The target is bacterial large ribosomal subunit protein bL21: MYAIVETGGMQFKVFPRHIIRVPKLDVEEGKRINLEKVLLLQDGKKTLIGSPEVKGAKVIAEVLSHGKEGKVVVFKMKKRKNYRRKRGHRQSYTDLLIKEVLGPKKT

The starting design is an antibody Fv: VH: QVQLVESGPEMRKPGESLKISCKTSGYNFDDFYIAWVRQLPGKGLQWMGIIYPRENFTRYHPSVQGHVTMSTDSSLTTAYLQWSSLKASDTGIYYCARDGDDDSDHDGFGSWGQGTLVTVSS VL: DIQLTQSPDSLAVSLGERATINCKSSQSLLNEDSGKDDLAWYQHKSGQPPKLLFFWGSNRASGVSDRFSGSGSGTDFTLTIDNLQAEDVALYYCQHTFVLPYNFGQGTKLEIK

This is the structural model for those sequences.
Amino acid sequence: MYAIVETGGMQFKVFPRHIIRVPKLDVEEGKRINLEKVLLLQDGKKTLIGSPEVKGAKVIAEVLSHGKEGKVVVFKMKKRKNYRRKRGHRQSYTDLLIKEVLGPKKT
Amino acid sequence: QVQLVESGPEMRKPGESLKISCKTSGYNFDDFYIAWVRQLPGKGLQWMGIIYPRENFTRYHPSVQGHVTMSTDSSLTTAYLQWSSLKASDTGIYYCARDGDDDSDHDGFGSWGQGTLVTVSS
Amino acid sequence: DIQLTQSPDSLAVSLGERATINCKSSQSLLNEDSGKDDLAWYQHKSGQPPKLLFFWGSNRASGVSDRFSGSGSGTDFTLTIDNLQAEDVALYYCQHTFVLPYNFGQGTKLEIK
């Protein structure tokens, strides 16, 4: 079973027991959260497609850690005749352990 | 079938290094995590930590943080537990374990290595 | 961190009788959205690796005798062994997998009276 979730303006394919790295969330490490913006859910045989979301579906995750990725070099191509601007831009992230992928309520 | 086979018994002196292994088979190594669990003499089971091979993510129990290192080699489907400097208090049996079991996926530890006896004495 | 406290620390039970082991969590282990408790039970015999008995509180692992049962929810859990056999002499542990670190209880020693 897996789902497609949206968080931080990005989409992620999530499976139980996998770790995903998402845009930083304002949640303390060691806490559980729900990712409730589920766009698609696959339960092995059936695909539920959201309109725009699959109502009642959610993904339970544990917040493992927060951090920043390595510097991203951004090139300003409109200005680059002979200049490459090196700008340190570190994207903050949150690592989530996917605990459960839950479809709409049973029965 | 899921199998976890640990390296053999080890005898060391305090201050020596040691690396023990847990060779896995019968599943896709990168799809599951490995926990290490120890039993010190006269003590119960103690969860030491966990490693996720795919993400190379580790979390140690505070009591062993900074004292041990966990690692994996996905090409060998093997997890490792390592000390740079053993203490006599490290004497005990060390198990590796994988979540789930042969018949179902769940968050319990259904598959275990046979245990590695580590003896640290002067 | 979540702490698990087992009771009793040891017990002796006559063959054919019922053994009861309790586990209390410092926080709820219930996932309210799924109705599952992130608690497992293990049997540990000398010279063998631990054996999983139950996951999600009451779900029996493969190959575990129906003389064993797991029950409870939230913070209070019970392992029950009916018609006690000599082969049931072991240490028994609860463990949670709610949030890291996944601590074990201190263990309960079961002996034949």
């Amino acid at each position: 079973m897996y789902a497609i979730v949206e968080t931080g303006g990005m989409q992620f394919k999530v499976f139980p027991r996998h770790i995903i790295r998402v845009p930083k969330l304002d949640v303390e490490e060691g806490k559980r959260i729900n990712l409730e913006k589920v766009l698609l859910l696959q339960d092995g045989k059936k695909t539920l497609i959201g309109s725009p979301e699959v109502k009642g579906a959610k993904v339970i995750a544990e917040v493992l850690s927060h951090g920043k990725e390595g510097k991203v070099v951004v090139f300003k191509m409109k200005k680059r005749k002979n200049y490459r601007r090196k700008r340190g831009h570190r994207q903050s992230y949150t690592d989530l352990l996917i605990k459960e992928v839950l479809g709409p309520k049973k029965t | 079938q899921v199998q976890l086979v640990e390296s053999g018994p080890e005898m060391r002196k305090p201050g020596e290094s040691l690396k023990i292994s847990c060779k896995t088979s019968g599943y896709n190594f990168d799809d599951f995590y490995i926990a290490w669990v120890r039993q010190l003499p006269g003590k119960g089971l103690q969860w030491m930590g966990i490693i996720y091979p795919r993400e190379n993510f580790t979390r140690y129990h505070p009591s062993v943080q900074g004292h041990v290192t966990m690692s994996t080699d996905s090409s060998l489907t093997t997890a490792y537990l390592q000390w740079s400097s053993l203490k006599a208090s490290d004497t005990g049996i060390y198990y590796c374990a994988r979540d789930g079991d042969d018949d179902s996926d769940h968050d319990g530890f259904g598959s275990w290595g046979q245990g590695t006896l580590v003896t640290v004495s002067s | 961190d979540i702490q698990l406290t087992q009771s009793p620390d040891s017990l002796a039970v006559s063959l054919g009788e019922r053994a009861t082991i309790n586990c209390k969590s410092s926080q709820s282990l219930l996932n309210e959205d799924s109705g599952k408790d992130d608690l497992a039970w293990y049997q540990h015999k000398s010279g063998q690796p631990p054996k999983l008995l139950f996951f999600w509180g009451s779900n029996r692992a493969s190959g575990v005798s129906d003389r064993f049962s797991g029950s409870g929810s939230g913070t209070d859990f019970t392992l029950t062994i009916d018609n006690l056999q000599a082969e049931d002499v072991a240490l028994y542990y609860c463990q949670h997998t709610f949030v890291l670190p996944y601590n074990f209880g201190q263990g309960t020693k079961l002996e034949i009276k």

The site consists mostly of target strands. In the starting model, VH covers target Arg17, His18 and a hydrophobic patch of Ile19, Leu64 and Leu97, while VL meets a charged surface that includes target Arg32, Lys58, Glu62, Lys99 and Glu100. Binder residues are marked VH or VL and numbered sequentially along each chain. All structures and binding changes here are computed predictions, unconfirmed by measurement.

Trial 1 combines VL S34T and F98Y, and is predicted to destabilize the complex greatly. VL Ser34 originally hydrogen-bonds to target Glu100 and touches Leu102, while VL Phe98 lies against target Arg32. Both changes are conservative, but the variant has no reliable pose, so neither can be singled out.

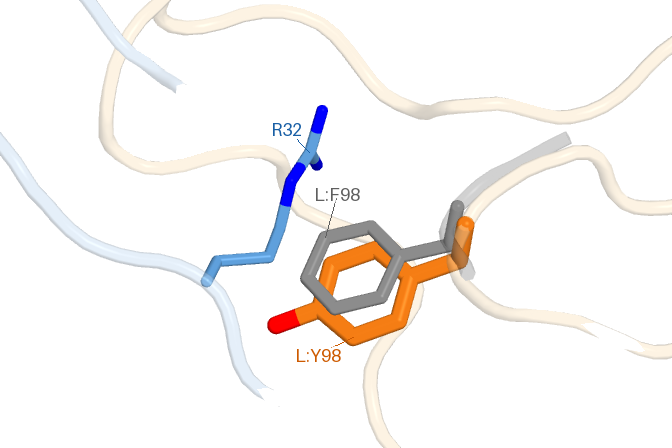
VL F98Y, laid onto the earlier pose near target Arg32, with the old side chain gray, the new one orange and the target blue. Throughout, dashed lines are the polar contacts of just the one model drawn; the text follows the consensus of the predictions, so the two can differ.

Trial 2, VH Y52L with F57L, is expected to leave affinity about the same and is not kept. VH position 52 trades target Ile19 and Leu97 for Arg17, and VH position 57 keeps target Ile19 but loses Leu64. VH Tyr33 gains contact with target Arg17 and Leu97, perhaps offsetting two hydrogen bonds lost elsewhere. Neither replaced ring appears essential.

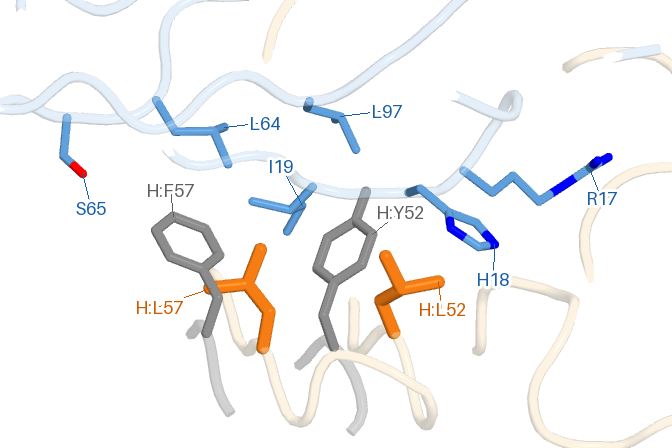
VH F57L and Y52L with target Arg17, His18, Ile19, Leu64, Ser65 and Leu97.

In trial 3, VH F32P and Y52E are expected to reduce affinity sharply. They remove the rings lying on target Arg17 and on Ile19 and Leu97, respectively, and no dependable pose emerges. Proline may distort CDR-H1, or glutamate may be costly beside the hydrophobic patch.

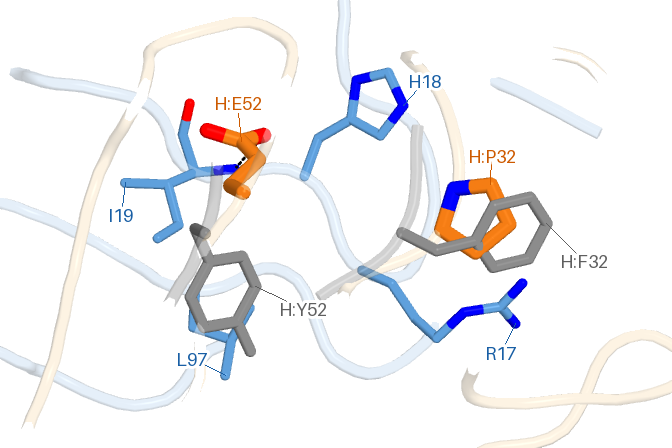
VH Y52E and F32P with target Arg17, His18, Ile19 and Leu97.

Trial 4 makes VL N31D and Y102S, which are predicted to destabilize the complex severely. The old side chains hydrogen-bond to target Arg32 and Lys99, respectively. Serine probably lacks the reach of tyrosine, but the variant cannot be placed with confidence and the cause stays open.

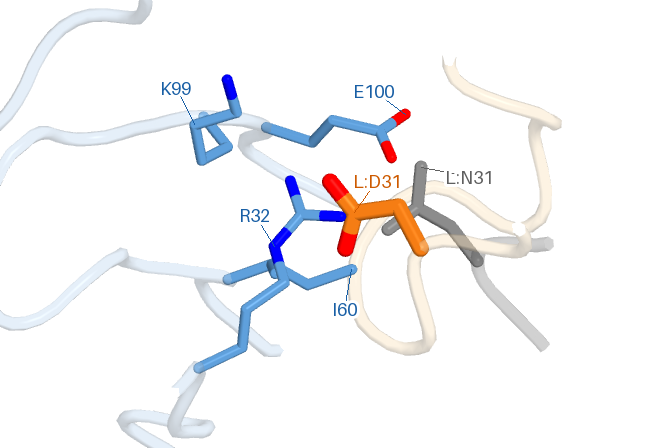
VL N31D, laid onto the earlier pose, with target Arg32, Ile60, Lys99 and Glu100.

VL V99G and L100D, in trial 5, are expected to reduce affinity greatly. VL Val99 nestles against target Gly30, Arg32 and Glu62, and VL Leu100 makes a backbone hydrogen bond to target Glu62. The new pose is uncertain, but glycine may cost packing and loosen CDR-L3, while aspartate may repel that glutamate.

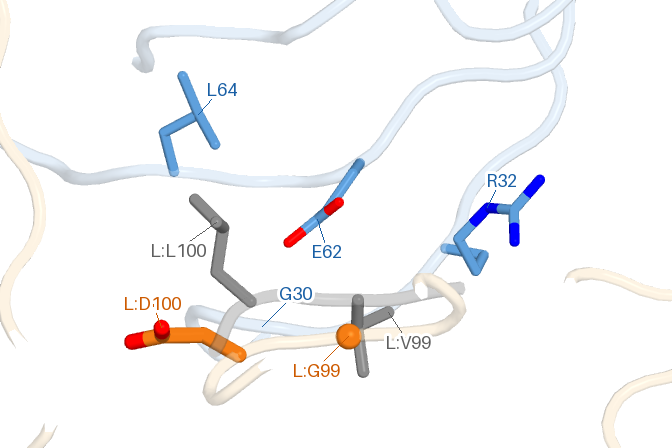
VL V99G and L100D with target Gly30, Arg32, Glu62 and Leu64.

Trial 6, VH D99E alone, is predicted to destabilize the complex strongly. VH Asp99 forms a salt bridge with target Arg17. Glutamate keeps the charge, so its extra length presumably fits poorly in this design, though there is no trustworthy pose to show how.

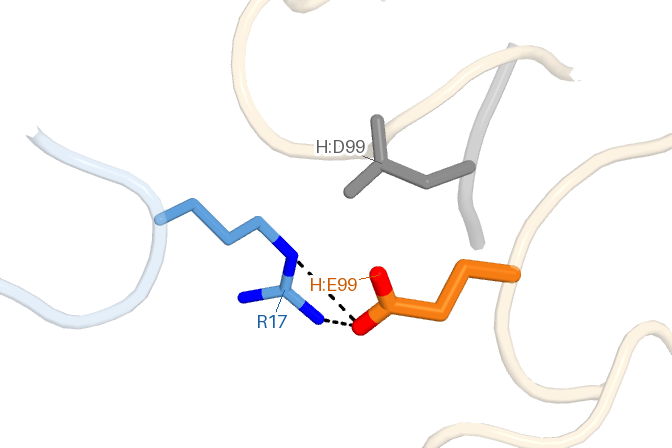
VH D99E with target Arg17.

Trial 7 pairs VH H106F with VL D33Q and is expected to reduce affinity by a wide margin. VH His106 only grazes target Arg17, whereas VL Asp33 has a salt bridge to target Lys58 and a hydrogen bond to Asn34. Losing that charge is a plausible cause, but the changes come together and the new pose is unresolved.

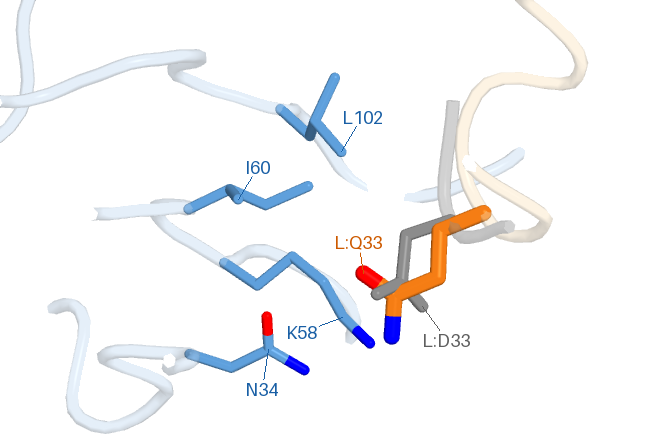
VL D33Q with target Asn34, Lys58, Ile60 and Leu102.

In trial 8, VL F98W is predicted to stabilize the complex, giving the best design so far. Tryptophan keeps the contact with target Arg32 and adds a backbone hydrogen bond to it. The broader ring probably suits the flat guanidinium group, and the gain comes despite VL Asp38 now sitting near the like charge of target Glu100.

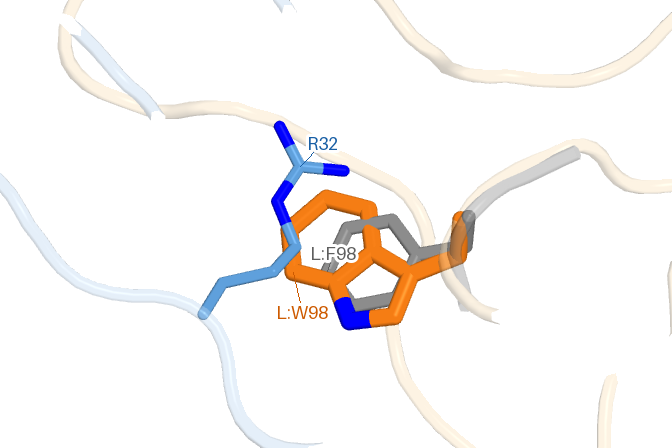
VL F98W with target Arg32.

Trial 9 adds VH D105P, with little change expected in affinity, and it is dropped. In this background, aspartate and proline alike only brush target Arg17. The close approach of VL Asp38 to target Glu100 disappears without evident benefit.

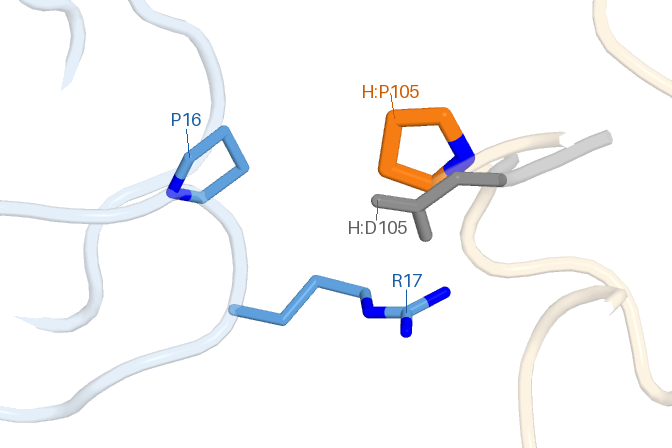
VH D105P with target Pro16 and Arg17.

Trial 10 introduces VH D107E and VL N31S, which are expected to enhance affinity and are carried forward. VH Glu107 preserves the salt bridge to target Lys99 and also reaches Arg17. VL Ser31 keeps the hydrogen bond that the asparagine by now makes to target Glu100. Elsewhere, contacts with target Pro16, Ile60 and Lys99 appear, while polar links to Arg17, Asn34 and Glu100 are lost. The longer acid may help, but neither change is tested alone.

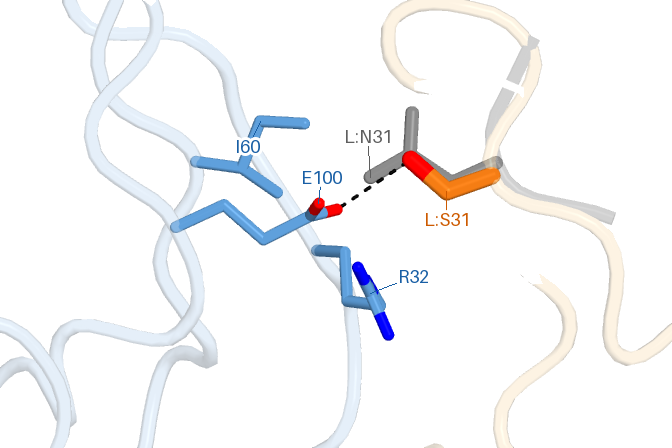
VL N31S with target Arg32, Ile60 and Glu100.

VL S34N, in trial 11, is predicted to destabilize the complex greatly. Asparagine still hydrogen-bonds to target Glu100 but loses serine's contact with Leu102. A compact fit seems to matter beyond the hydrogen bond itself.

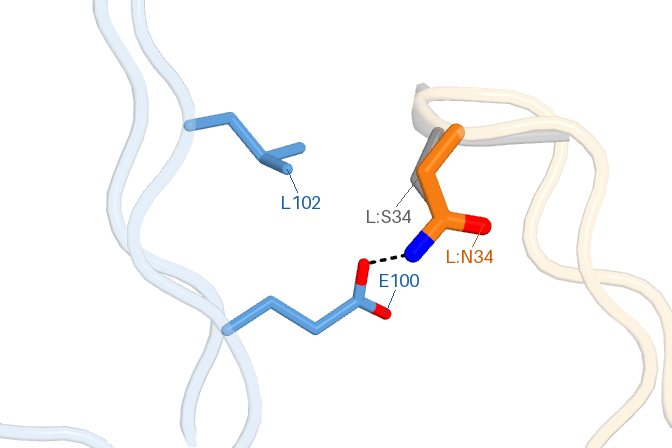
VL S34N with target Glu100 and Leu102.

In trial 12, VL D33L is expected to reduce affinity steeply. Leucine still touches target Lys58 and Ile60 and adds Asn34, but the salt bridge to Lys58 is gone. Read alongside trial 7, this suggests that the position needs a negative charge, for which extra packing cannot substitute.

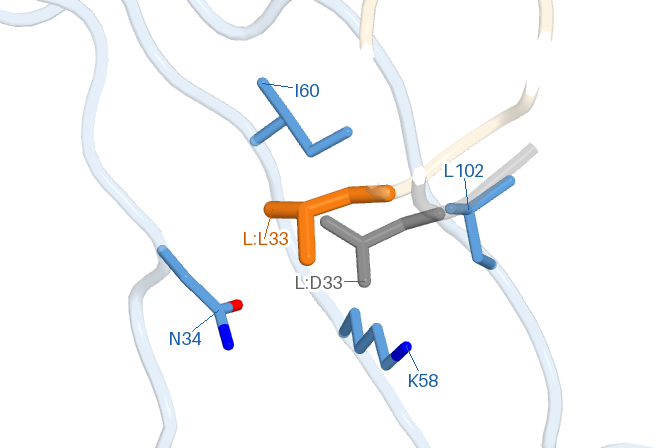
VL D33L with target Asn34, Lys58, Ile60 and Leu102.

Trial 13 tests VL S34R, which is predicted to destabilize the complex severely. Arginine forms a salt bridge with target Glu100 but gives up Leu102. Across the interface, VH gains hydrogen bonds to target Arg17 and His18 yet loses aromatic contacts with Arg17, Ile19 and Leu97. The bulky side chain may shift the whole Fv, and every larger residue tried here accompanies a heavy predicted loss.

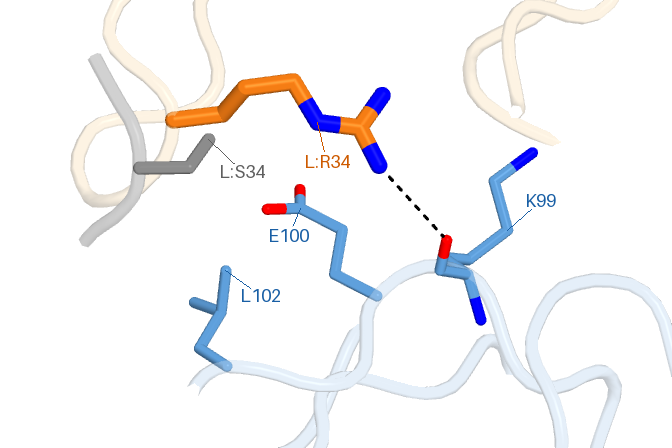
VL S34R with target Lys99, Glu100 and Leu102.

With VL S31R, trial 14 is expected to reduce affinity. Serine's hydrogen bond to target Glu100 becomes a salt bridge, and arginine also bonds to the backbone of target Lys99. However, its charge lands close to target Arg32 and Lys99, and several neighbouring packing contacts are lost. Those costs probably outweigh the new bonds.

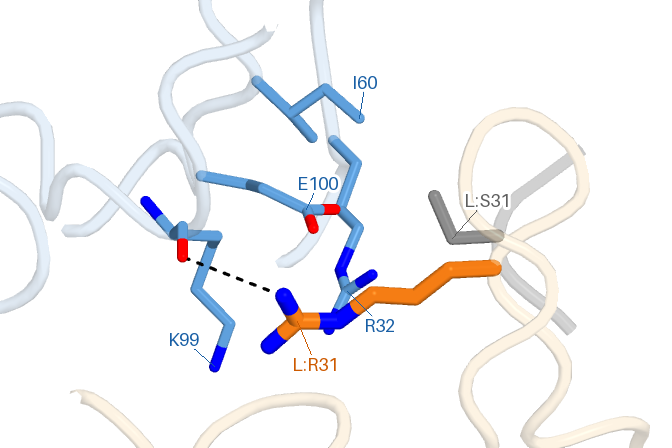
VL S31R with target Arg32, Ile60, Lys99 and Glu100.

Trial 15 combines VH Y52S and E55F, is predicted to stabilize the complex, and becomes the best design so far. VH Phe55 gives up glutamate's hydrogen bond to the backbone of target Ile19 but spreads across Ile19, Ile20 and Arg21. VH Ser52 hardly reaches the patch that tyrosine covered, and VH Tyr33 takes over target Leu97. VH Asp31 and Phe32 replace VH Arg54 against target His18, while VH Phe57 leaves target Ile19 and VL Ser31 loses its hydrogen bond. The small serine may make room for the new ring, though the credit belongs to the pair.

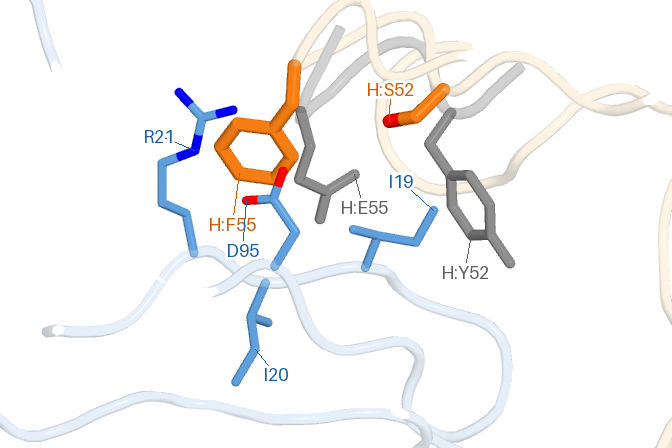
VH E55F and Y52S, with the old binder laid onto the new pose, beside target Ile19, Ile20, Arg21 and Asp95.

In trial 16, VH D99E and VL D38S are predicted to leave the complex about as stable as before, and are not kept. VH Glu99 touches target Arg17 without the salt bridge. VL Ser38 exchanges a salt bridge with target Arg32 for a hydrogen bond and removes a like charge beside Glu100. Meanwhile, VH Glu107 loses its bridge to target Lys99 and approaches Glu100. The contrast with trial 6 could reflect either the accompanying change or the altered background.

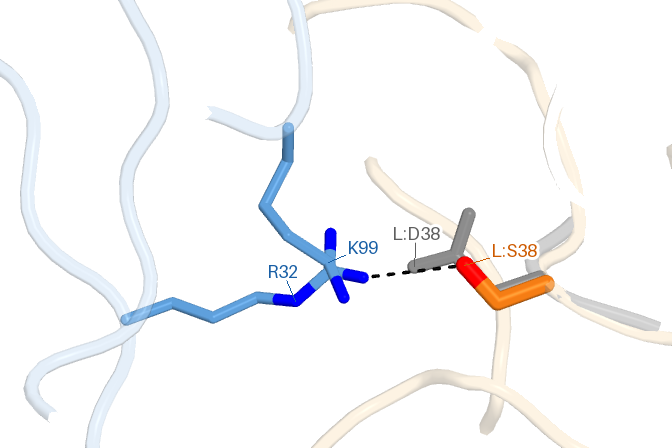
VL D38S with target Arg32 and Lys99.

The best design overall comes from trial 15 and carries VH Y52S, E55F and D107E with VL N31S and F98W. Its interface is modelled confidently, and its predicted binding is far better than that of the starting design.

Its sequence is: VH: QVQLVESGPEMRKPGESLKISCKTSGYNFDDFYIAWVRQLPGKGLQWMGIISPRFNFTRYHPSVQGHVTMSTDSSLTTAYLQWSSLKASDTGIYYCARDGDDDSDHEGFGSWGQGTLVTVSS VL: DIQLTQSPDSLAVSLGERATINCKSSQSLLSEDSGKDDLAWYQHKSGQPPKLLFFWGSNRASGVSDRFSGSGSGTDFTLTIDNLQAEDVALYYCQHTWVLPYNFGQGTKLEIK

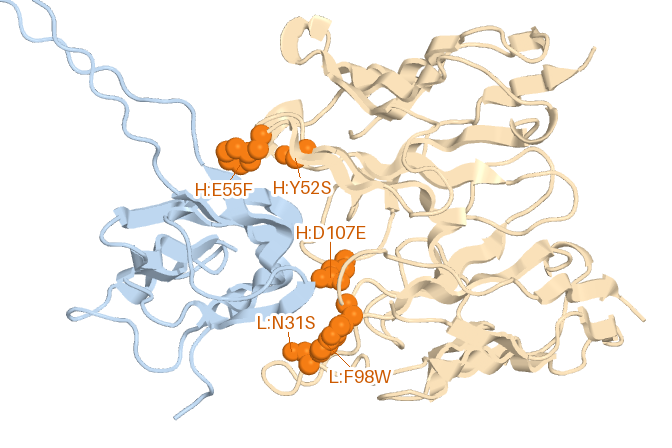
The whole final complex, with the target pale blue, the binder pale orange and side chains that differ from the start as orange spheres.

On the VH side, the predictions favor aromatic cover: VH Phe55 over target Ile19 to Arg21, VH Tyr33 on target Ile19 and Leu97, and VH Phe32 on target Arg17 and His18. VH position 52 can be small when paired with VH Phe55. Acids suit the basic residues nearby, with VH Asp99 meeting target Arg17 and VH Glu107 bridging target Arg17 and Lys99.

On the VL side, they favor an acid at VL position 33 for target Lys58, a small serine at VL position 34 for target Glu100 and Leu102, and tryptophan at VL position 98 for target Arg32. VL position 31 is best kept small and neutral. VL Val99, Leu100 and Tyr102, which surround target Glu62, are worth preserving, although they are tested only in paired changes. The predictions argue against neutralizing VL Asp33, enlarging VL Ser34, or reaching for target Glu100 with an arginine from VL position 31 or 34, where a new salt bridge does not repay what is lost around it.